The target was a YdhG-like domain-containing protein from Actinomycetes.

Target sequence: MSEAEVTEYIDSQDEPKRSTLEAVRRIILQIEPNLEQVIMWKSAQFKFNGKIVVGLCAHKNHLSFSTPSADVLESLATDLDEYVTSKNSFQFASGQPLPKSLVSKIVKLRIAELT

Starting minibinder sequence: VTKEEKERLLEAAEIVLEILLEVTDDDNLIQEVQNSAMLVYTNDAGYDPGRRLVIRVARMIAQ

Predicted complex (target, then binder):
């Protein structure tokens, strides 16, 4: 049910947003297949044992990747140099899926905080 | 922030975001409200994220 809602959310987006978000979702799930997928705050959230790991959202002029952990993003500041970044999120362009290496680092570091 | 206050803030954030998606194209405002809600959800002592959520909504109304 929750995965179906995230799929519907992604499929409702115009290209190239739809394919870009789907590519990033696939990377997240390759790293941890058992993440719970849920729509919260009009965005796709990925949870580990009831706690948020990362989130994805489509906006009019960009896509965003978020995490509750400012520490994780600070630890990856060099990896994030090319992105518009805040404490808990960064923006990426539709049509430019995030590299697997960046997504992997974020997801693994965040899950490590939760275990 | 009490458990009840946290739950009310998160419900309010869902309502606010539903409205914002209909009435504005300000991506950064929408993203800030989403990030604030995420932090309220994550933090048991999330007073500052809750205050930021209220302030962001007030900015939208003032425009």
């Amino acid at each position: 049910m929750s995965e179906a809602e995230v799929t519907e959310y992604i499929d409702s987006q115009d290209e190239p947003k739809r394919s870009t978000l789907e590519a990033v979702r696939r990377i997240i799930l390759q790293i941890e297949p058992n993440l719970e997928q849920v729509i919260m705050w009009k965005s796709a959230q990925f949870k580990f044992n009831g706690k948020i790991v990362v989130g994805l959202c489509a906006h009019k002029n960009h896509l965003s990747f978020s995490t509750p952990s400012a520490d994780v993003l600070e630890s990856l500041a060099t990896d994030l140099d090319e992105y518009v970044t805040s404490k808990n999120s960064f923006q990426f362009a539709s049509g430019q899926p995030l590299p697997k290496s960046l997504v992997s680092k974020i997801v693994k570091l965040r899950i490590a905080e939760l275990t | 922030v009490t458990k009840e206050e946290k739950e009310r803030l998160l419900e309010a954030a869902e309502i606010v975001l539903e409205i914002l998606l209909e009435v504005t194209d300000d991506d950064n405002l929408i993203q800030e409200v989403q990030n604030s809600a995420m932090l309220v959800y994550t933090n048991d002592a999330g007073y500052d994220p809750g205050r930021r959520l209220v302030i962001r909504v007030a900015r939208m109304i003032a425009q």

All the structures and outcomes described here were predicted by a model, and none was measured in an experiment.

In this binder, Glu14Gln/Gln31Asn/Ala37Tyr was predicted to reduce binding sharply. Glu14 and Ala37 had both rested against the target's Trp41, while Gln31 hydrogen-bonded to target His62, Ser89 and Gln91. The variant could not be placed reliably on the target, so there were no new contacts to show which mutation mattered. The starting design remained the running best.

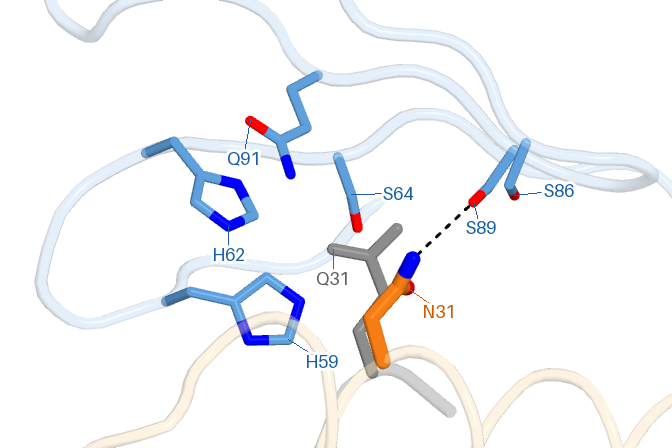
Gln31Asn near target His62, Ser89 and Gln91, with the old side chain in gray, the new one in orange and target residues in blue. Dashes in these pictures mark polar contacts in a single prediction; a bond that most other predictions lack is treated as absent in the text.

Leu17Val/Gly46Tyr: a better binder, by prediction. In helix 1, Leu17 had lain against target Trp41, and the smaller valine met both Trp41 and Lys42. Binder Glu14 also gained contact with target Met40. Position 46, in helix 3, made no consistent contact as either glycine or tyrosine. Helix 1 may have settled more snugly, though neither mutation was tested alone. Both were carried forward.

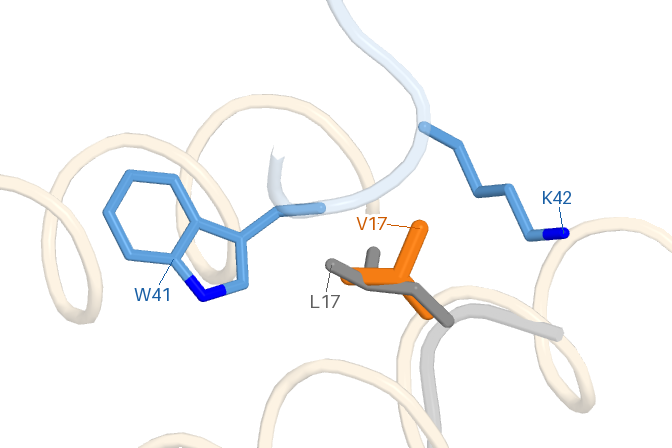
Leu17Val beside target Trp41 and Lys42.

With Leu10Met/Gln31Tyr/Ala37Lys, the modelled complex seemed far more loosely bound than the running best. Leu10 and Ala37 had leaned on target Trp41, and Gln31 had hydrogen-bonded to target His62, Ser89 and Gln91. No trustworthy pose emerged afterwards. A bulky ring in that polar site, or a long, charged lysine beside the tryptophan, could plausibly have spoiled the fit.

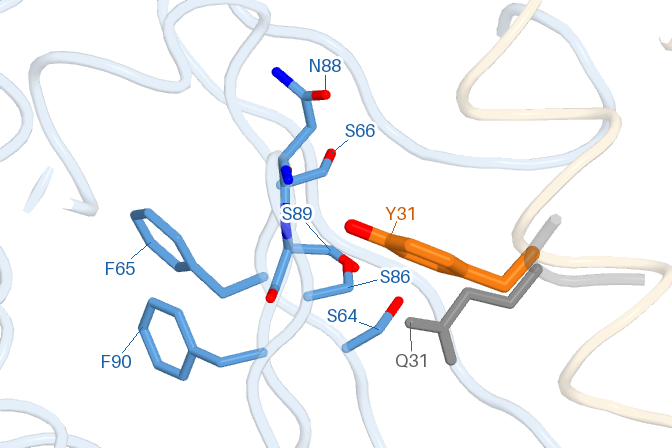
Gln31Tyr laid onto the earlier design's pose, near target Ser64, Ser66, Asn88 and Ser89.

Checked in silico, Glu14Asp/Ile30Asn looked like a major downgrade. Glu14 had touched target Met40 and Trp41 and hydrogen-bonded to the tryptophan's backbone, whereas the shorter aspartate made only a hydrogen bond to Trp41. Asn30 scarcely reached target His59, which isoleucine had covered. New contacts formed elsewhere, but binder Leu10, Val17 and Met38 lost packing, suggesting a poorer nonpolar fit.

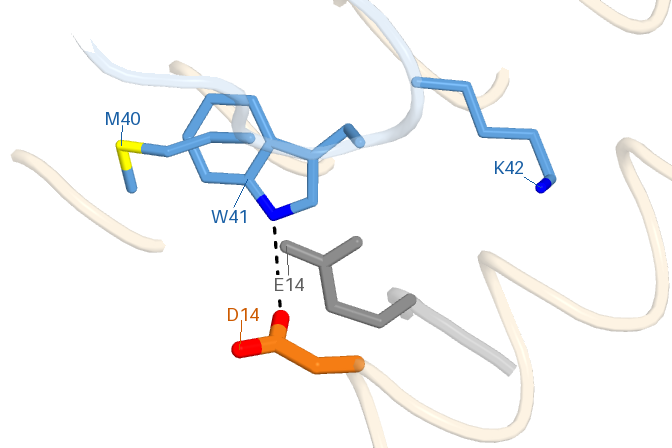
Glu14Asp with target Met40, Trp41 and Lys42.

In this binder, Leu21Pro/Leu39Asn boosted predicted binding. Leu39 had lain against target Pro68 and Asn88, and asparagine exchanged that packing for a hydrogen bond to Asn88. Pro21 gave up the leucine's contact with target Lys42, while binder Gln34 gained a hydrogen bond to target His59. Proline usually strains a helix, and the contacts did not fully explain the gain. This variant became the running best.

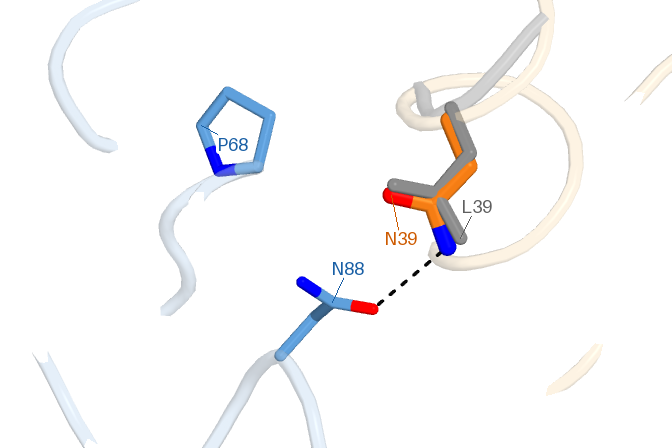
Leu39Asn beside target Pro68 and Asn88.

Glu18Asp/Gln31Ser/Asn39Ala: a much worse binder in the prediction. Asp18 formed a salt bridge with target Lys42, which glutamate had only grazed. However, Ser31 bonded to target His59 in place of His62, Ser89 and Gln91, and Ala39 lost the bond to target Asn88. The new charge pair apparently could not make up for the hydrogen bonds lost along helix 2.

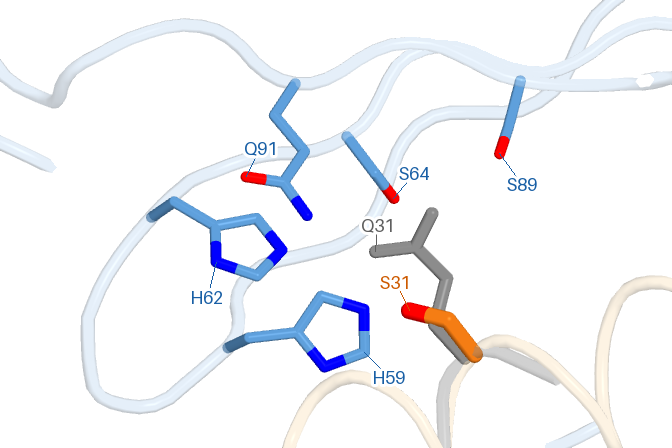
Gln31Ser among target His59, His62, Ser89 and Gln91.

With Asp27Trp/Asn28Leu/Gln31Asn, the computed complex seemed much more loosely bound. Asp27 had hydrogen-bonded to the target backbone at Lys60 and Asn61; tryptophan lay against target His59, His62 and Gln91 without replacing those bonds. Leu28 lost the asparagine's bond to target Gln91, and Asn31 kept only the one to target Ser89. Added bulk seemed a poor substitute for well-placed polar groups here.

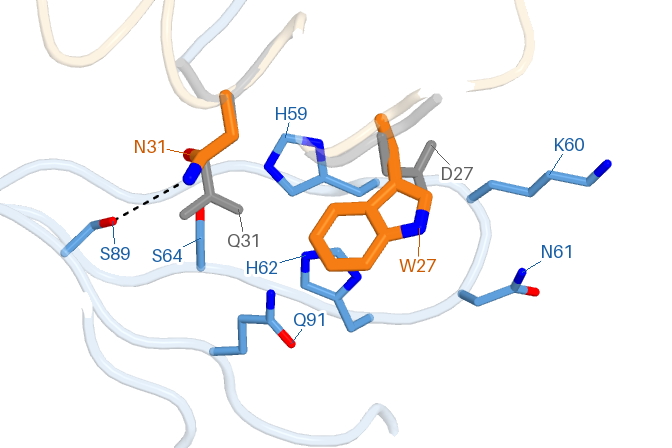
Asp27Trp and Gln31Asn near target His59, Lys60, Asn61, His62 and Ser89.

Glu18Tyr/Tyr41Phe, checked in silico, looked like a large step down. Position 18 only brushed target Lys42 before and after. The binder's Phe41 still sat against target Met40, Trp41 and Ile52, but without a hydroxyl it lost the hydrogen bonds to target Lys47 and the Gly50 backbone. That loss was the likelier cause, although the round did not isolate it.

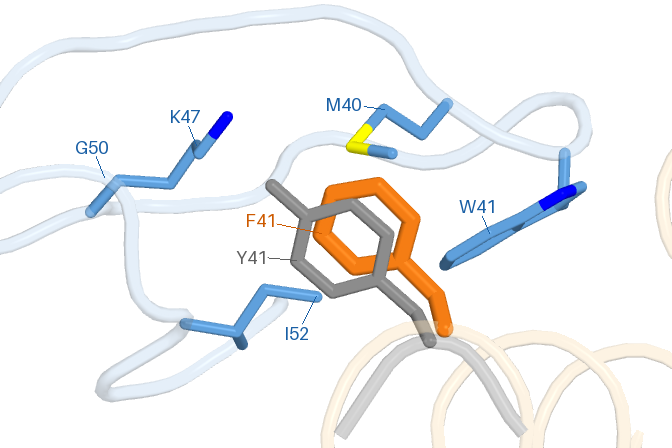
Tyr41Phe among target Met40, Trp41, Lys47, Gly50 and Ile52.

In this binder, Glu14Asp/Asn35Asp/Met38Gly greatly reduced predicted binding. Met38 had stretched across target Trp41, Ile52, Ser66, Thr67, Pro68 and Asn88, while Asn35 bonded to target Ser89 and Glu14 to the target's Trp41 backbone. The model found no convincing arrangement for the variant. Glycine would be expected to leave a cavity and loosen helix 2, but either aspartate could also have contributed.

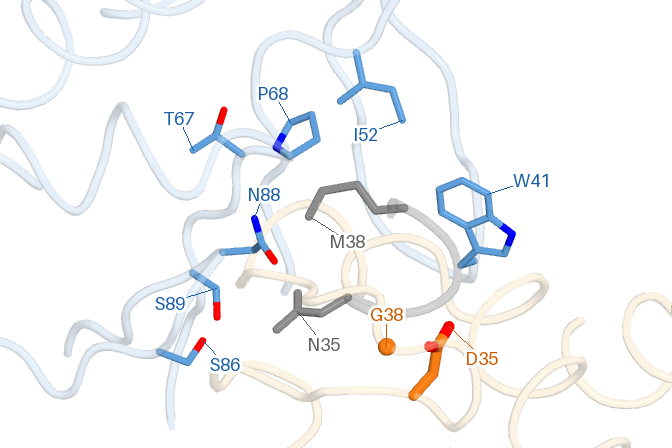
Met38Gly and Asn35Asp laid onto the earlier design's pose, near target Trp41, Ile52, Pro68 and Ser89.

Asn39Leu/Tyr46Met: a far worse binder, as modelled. Leucine traded the hydrogen bond to target Asn88 for packing against Pro68 and Asn88. Met46 lost the tyrosine's glancing contact with target Lys87, and binder Met38 came away from target Ile52. These modest changes did not readily account for so large a drop.

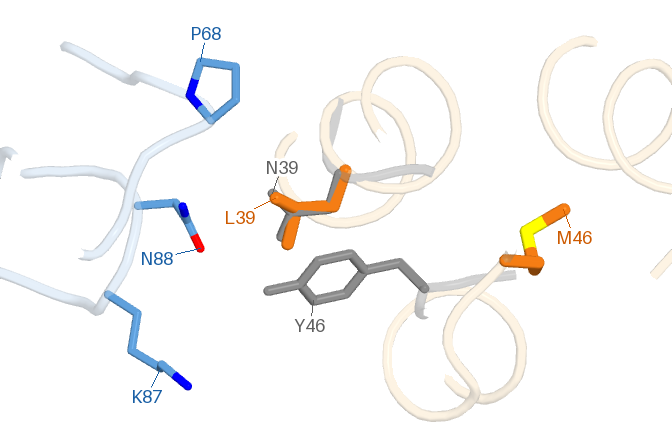
Asn39Leu and Tyr46Met with target Pro68, Lys87 and Asn88.

With Gln31Asn/Ala37Trp, the predicted complex seemed far less tightly bound. Gln31 had bridged target His62, Ser89 and Gln91, and Ala37 had sat directly against target Trp41. The variant had no dependable pose to inspect. Asparagine may have been too short to span the polar site, and tryptophan too large for a space that suited a methyl group.

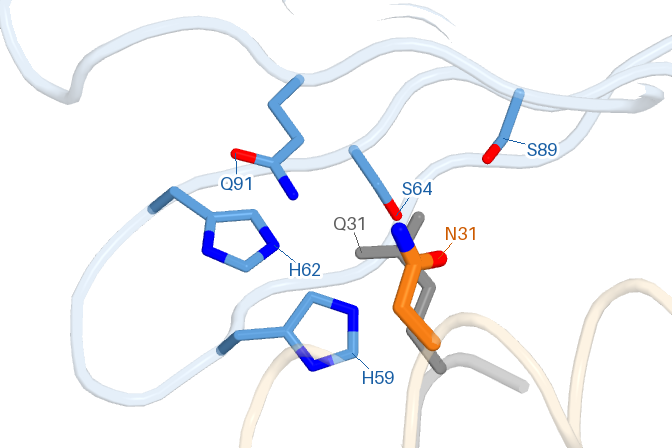
Gln31Asn near target His59, His62, Ser64, Ser89 and Gln91.

An in silico check of Leu10Phe/Tyr41Phe pointed to a severe downgrade. Phe10 kept the leucine's contact with target Trp41 and added Met40. The binder's Phe41, however, touched only target Trp41, losing Met40 and Ile52 along with the hydrogen bonds to Lys47 and Gly50. New bonds from binder Asp27 and Asn43 apparently did not compensate, which again suggested that the tyrosine hydroxyl mattered.

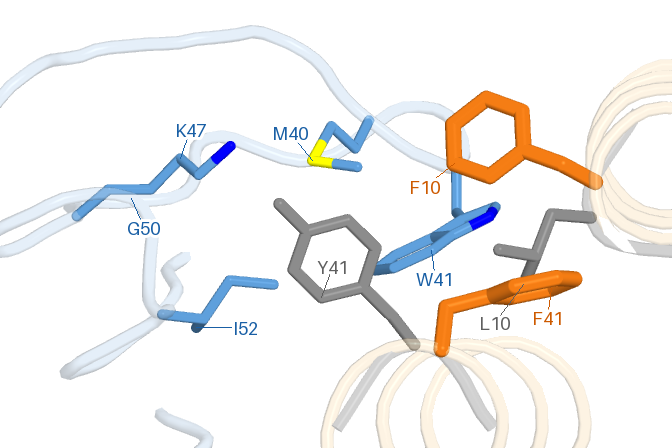
Tyr41Phe and Leu10Phe with target Met40, Trp41, Lys47 and Ile52.

In this binder, Leu10Ile/Gln34Ile left predicted binding about the same. Ile10 met target Trp41 as leucine had. Gln34 had hydrogen-bonded to target His59 and the Trp41 backbone, whereas isoleucine made nonpolar contact with target Trp41 and Cys57, and binder Gln31 switched some of its partners. Packing may have offset the lost bonds. Neither mutation was kept.

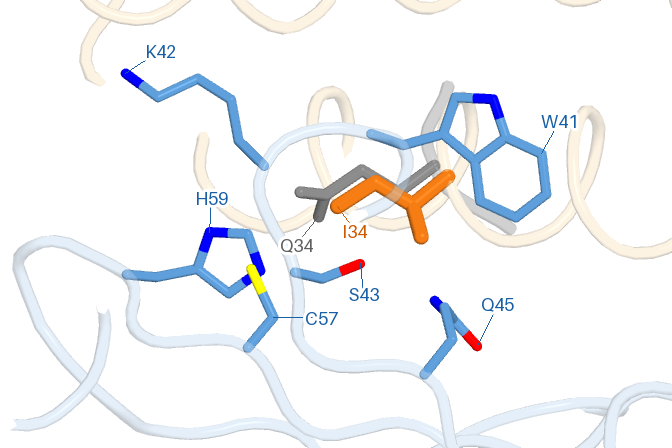
Gln34Ile near target Trp41, Cys57 and His59.

Asn28Asp/Asn39Leu: a much poorer binder, by computation. Asp28 retained the asparagine's hydrogen bond to target Gln91, and Leu39 again replaced a bond to target Asn88 with packing against Pro68 and Asn88. An extra negative charge beside binder Asp27 might have been costly, but the contacts themselves offered little explanation.

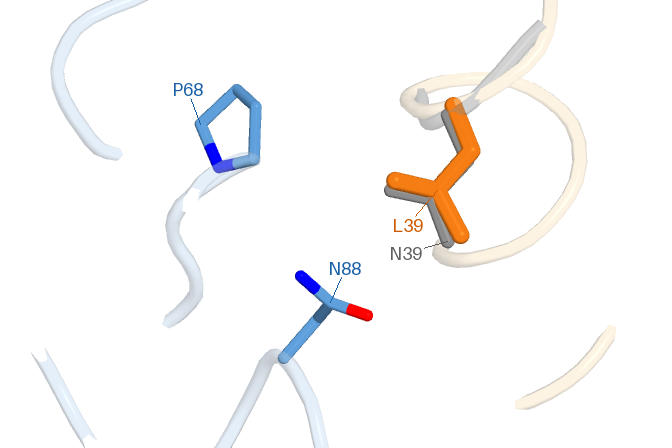
Asn39Leu beside target Pro68 and Asn88.

With Glu14Tyr/Tyr41His, the modelled complex seemed much more weakly held. Tyr14 still touched target Trp41 but lost the glutamate's bond to its backbone and the contact with target Met40. The binder's His41 stayed against target Met40, Trp41 and Ile52, yet made no bonds to Lys47 or Gly50, probably because it lacked tyrosine's reach.

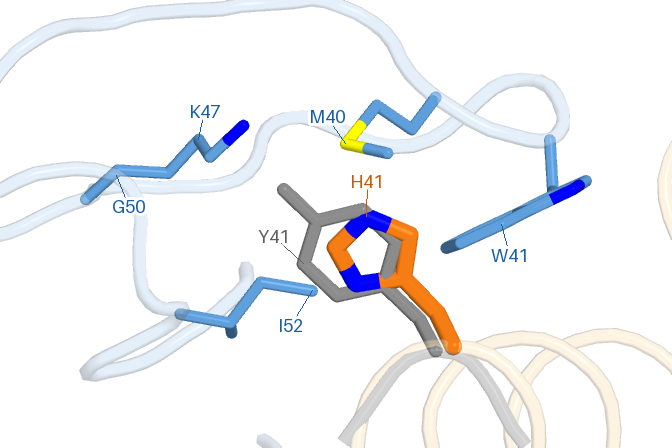
Tyr41His among target Met40, Trp41, Lys47, Gly50 and Ile52.

Checked in silico, Gln31Glu/Asn39Leu looked like a downgrade. Glutamate, nearly identical to glutamine in shape, kept the hydrogen bonds to target His62, Ser89 and Gln91. Leu39 swapped its predecessor's bond to target Asn88 for packing, and binder Met38 lost touch with target Ile52. Partly burying a charge at position 31 may have carried a penalty, though the two mutations could not be separated.

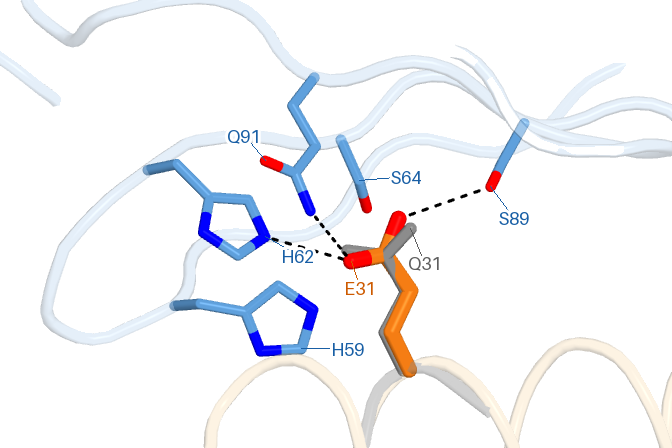
Gln31Glu with target His62, Ser89 and Gln91.

In this binder, Leu10Ile/Glu18Pro/Ile30Thr was predicted to weaken binding greatly. Ile10 stayed against target Trp41, and Pro18 met target Lys42 more fully than glutamate had. Thr30 lost most of the isoleucine's contact with target His59, and binder Tyr41 lost its bond to the target's Gly50 backbone. Since Leu10Ile had appeared in a neutral round, suspicion fell on the threonine or on a second proline in helix 1.

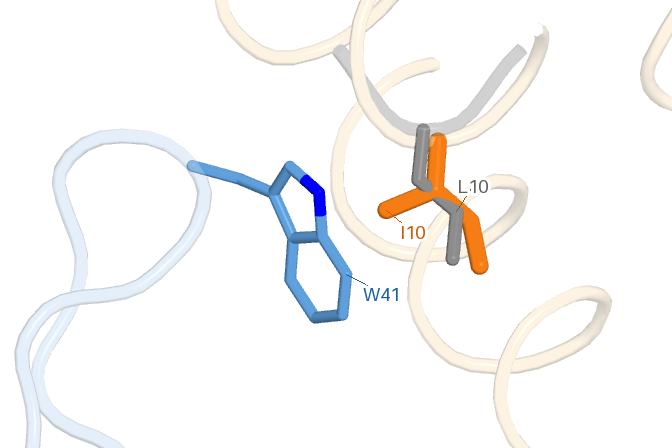
Leu10Ile beside target Trp41.

Asn39Leu/Thr42Ser/Pro49Glu: a better binder, according to the model. Pro49 in helix 3 had made no lasting contact, whereas glutamate formed a salt bridge with target Lys87. Ser42 kept the threonine's contact with target Pro68, and Leu39 lay against target Pro68 and Asn88 instead of hydrogen-bonding. Binder Asn35 also gained bonds to target Ser86 and Asn88. Asn39Leu had featured in three losing rounds, so its companions seemed the likelier source of the gain, perhaps through the salt bridge. All three mutations entered the running best.

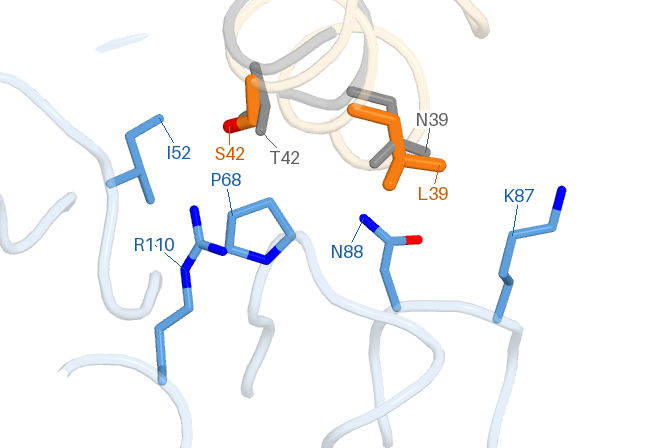
Asn39Leu and Thr42Ser near target Pro68, Lys87 and Asn88.

With Leu10Val/Glu14His/Asp27Glu, the predicted complex seemed more loosely bound. Val10 still touched target Trp41. His14 and Glu27 preserved their predecessors' contacts and even added hydrogen bonds, the first to target Trp41 and the second to target Asn61 and His62. Elsewhere, binder Gln31 lost contact with target Ser64, and binder Tyr41 lost its bond to target Gly50. Those losses may have outweighed the additions, but the contacts were not decisive.

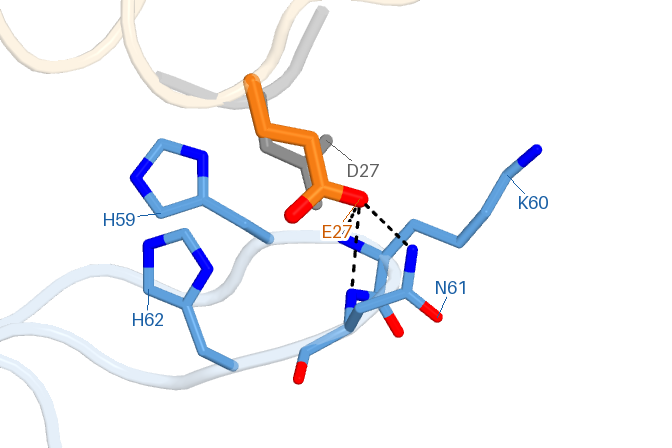
Asp27Glu beside target His59, Lys60, Asn61 and His62.

The best design overall came from the Asn39Leu/Thr42Ser/Pro49Glu round. It had a confidently modelled interface and was predicted to bind far better than the start, from which it differed by Leu17Val/Leu21Pro/Thr42Ser/Gly46Tyr/Pro49Glu, position 39 having returned to leucine.

Its sequence: VTKEEKERLLEAAEIVVEILPEVTDDDNLIQEVQNSAMLVYSNDAYYDEGRRLVIRVARMIAQ

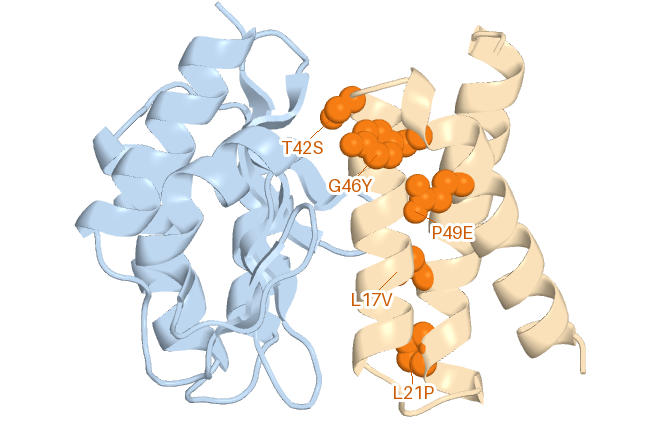
The whole final complex, with the target in pale blue, the binder in pale orange and side chains that differ from the start as orange spheres.

Taken together, the predictions favored a binder anchored by helix 2, although mutations always came in groups and each preference was therefore an inference. The target's polar patch was best served by glutamine at binder position 31, long enough to reach target His62, Ser89 and Gln91 without bringing a charge. Around it, binder Asp27 held the target's Lys60 and Asn61 backbone, and binder Asn28 and Asn35 supplied further hydrogen bonds. The more hydrophobic patch around target Met40, Trp41 and Ile52 favored a small Ala37, a long, flexible Met38 and a Tyr41 whose hydroxyl could reach target Lys47 and Gly50. From helix 1, Leu10, Glu14 and Val17 lined the target's Trp41 loop, and from helix 3, an aromatic Tyr46 and an acidic Glu49 met target Lys87.

There appeared to be some latitude for isoleucine at binder positions 10 and 34, leucine or asparagine at 39 depending on the accompanying mutations, and serine or threonine at 42. The predictions disfavored variants that replaced the binder's Gln31, Glu14 or Asp27, removed its Tyr41 hydroxyl, enlarged Ala37, made Ile30 polar or cut Met38 down to glycine, even when new contacts formed elsewhere.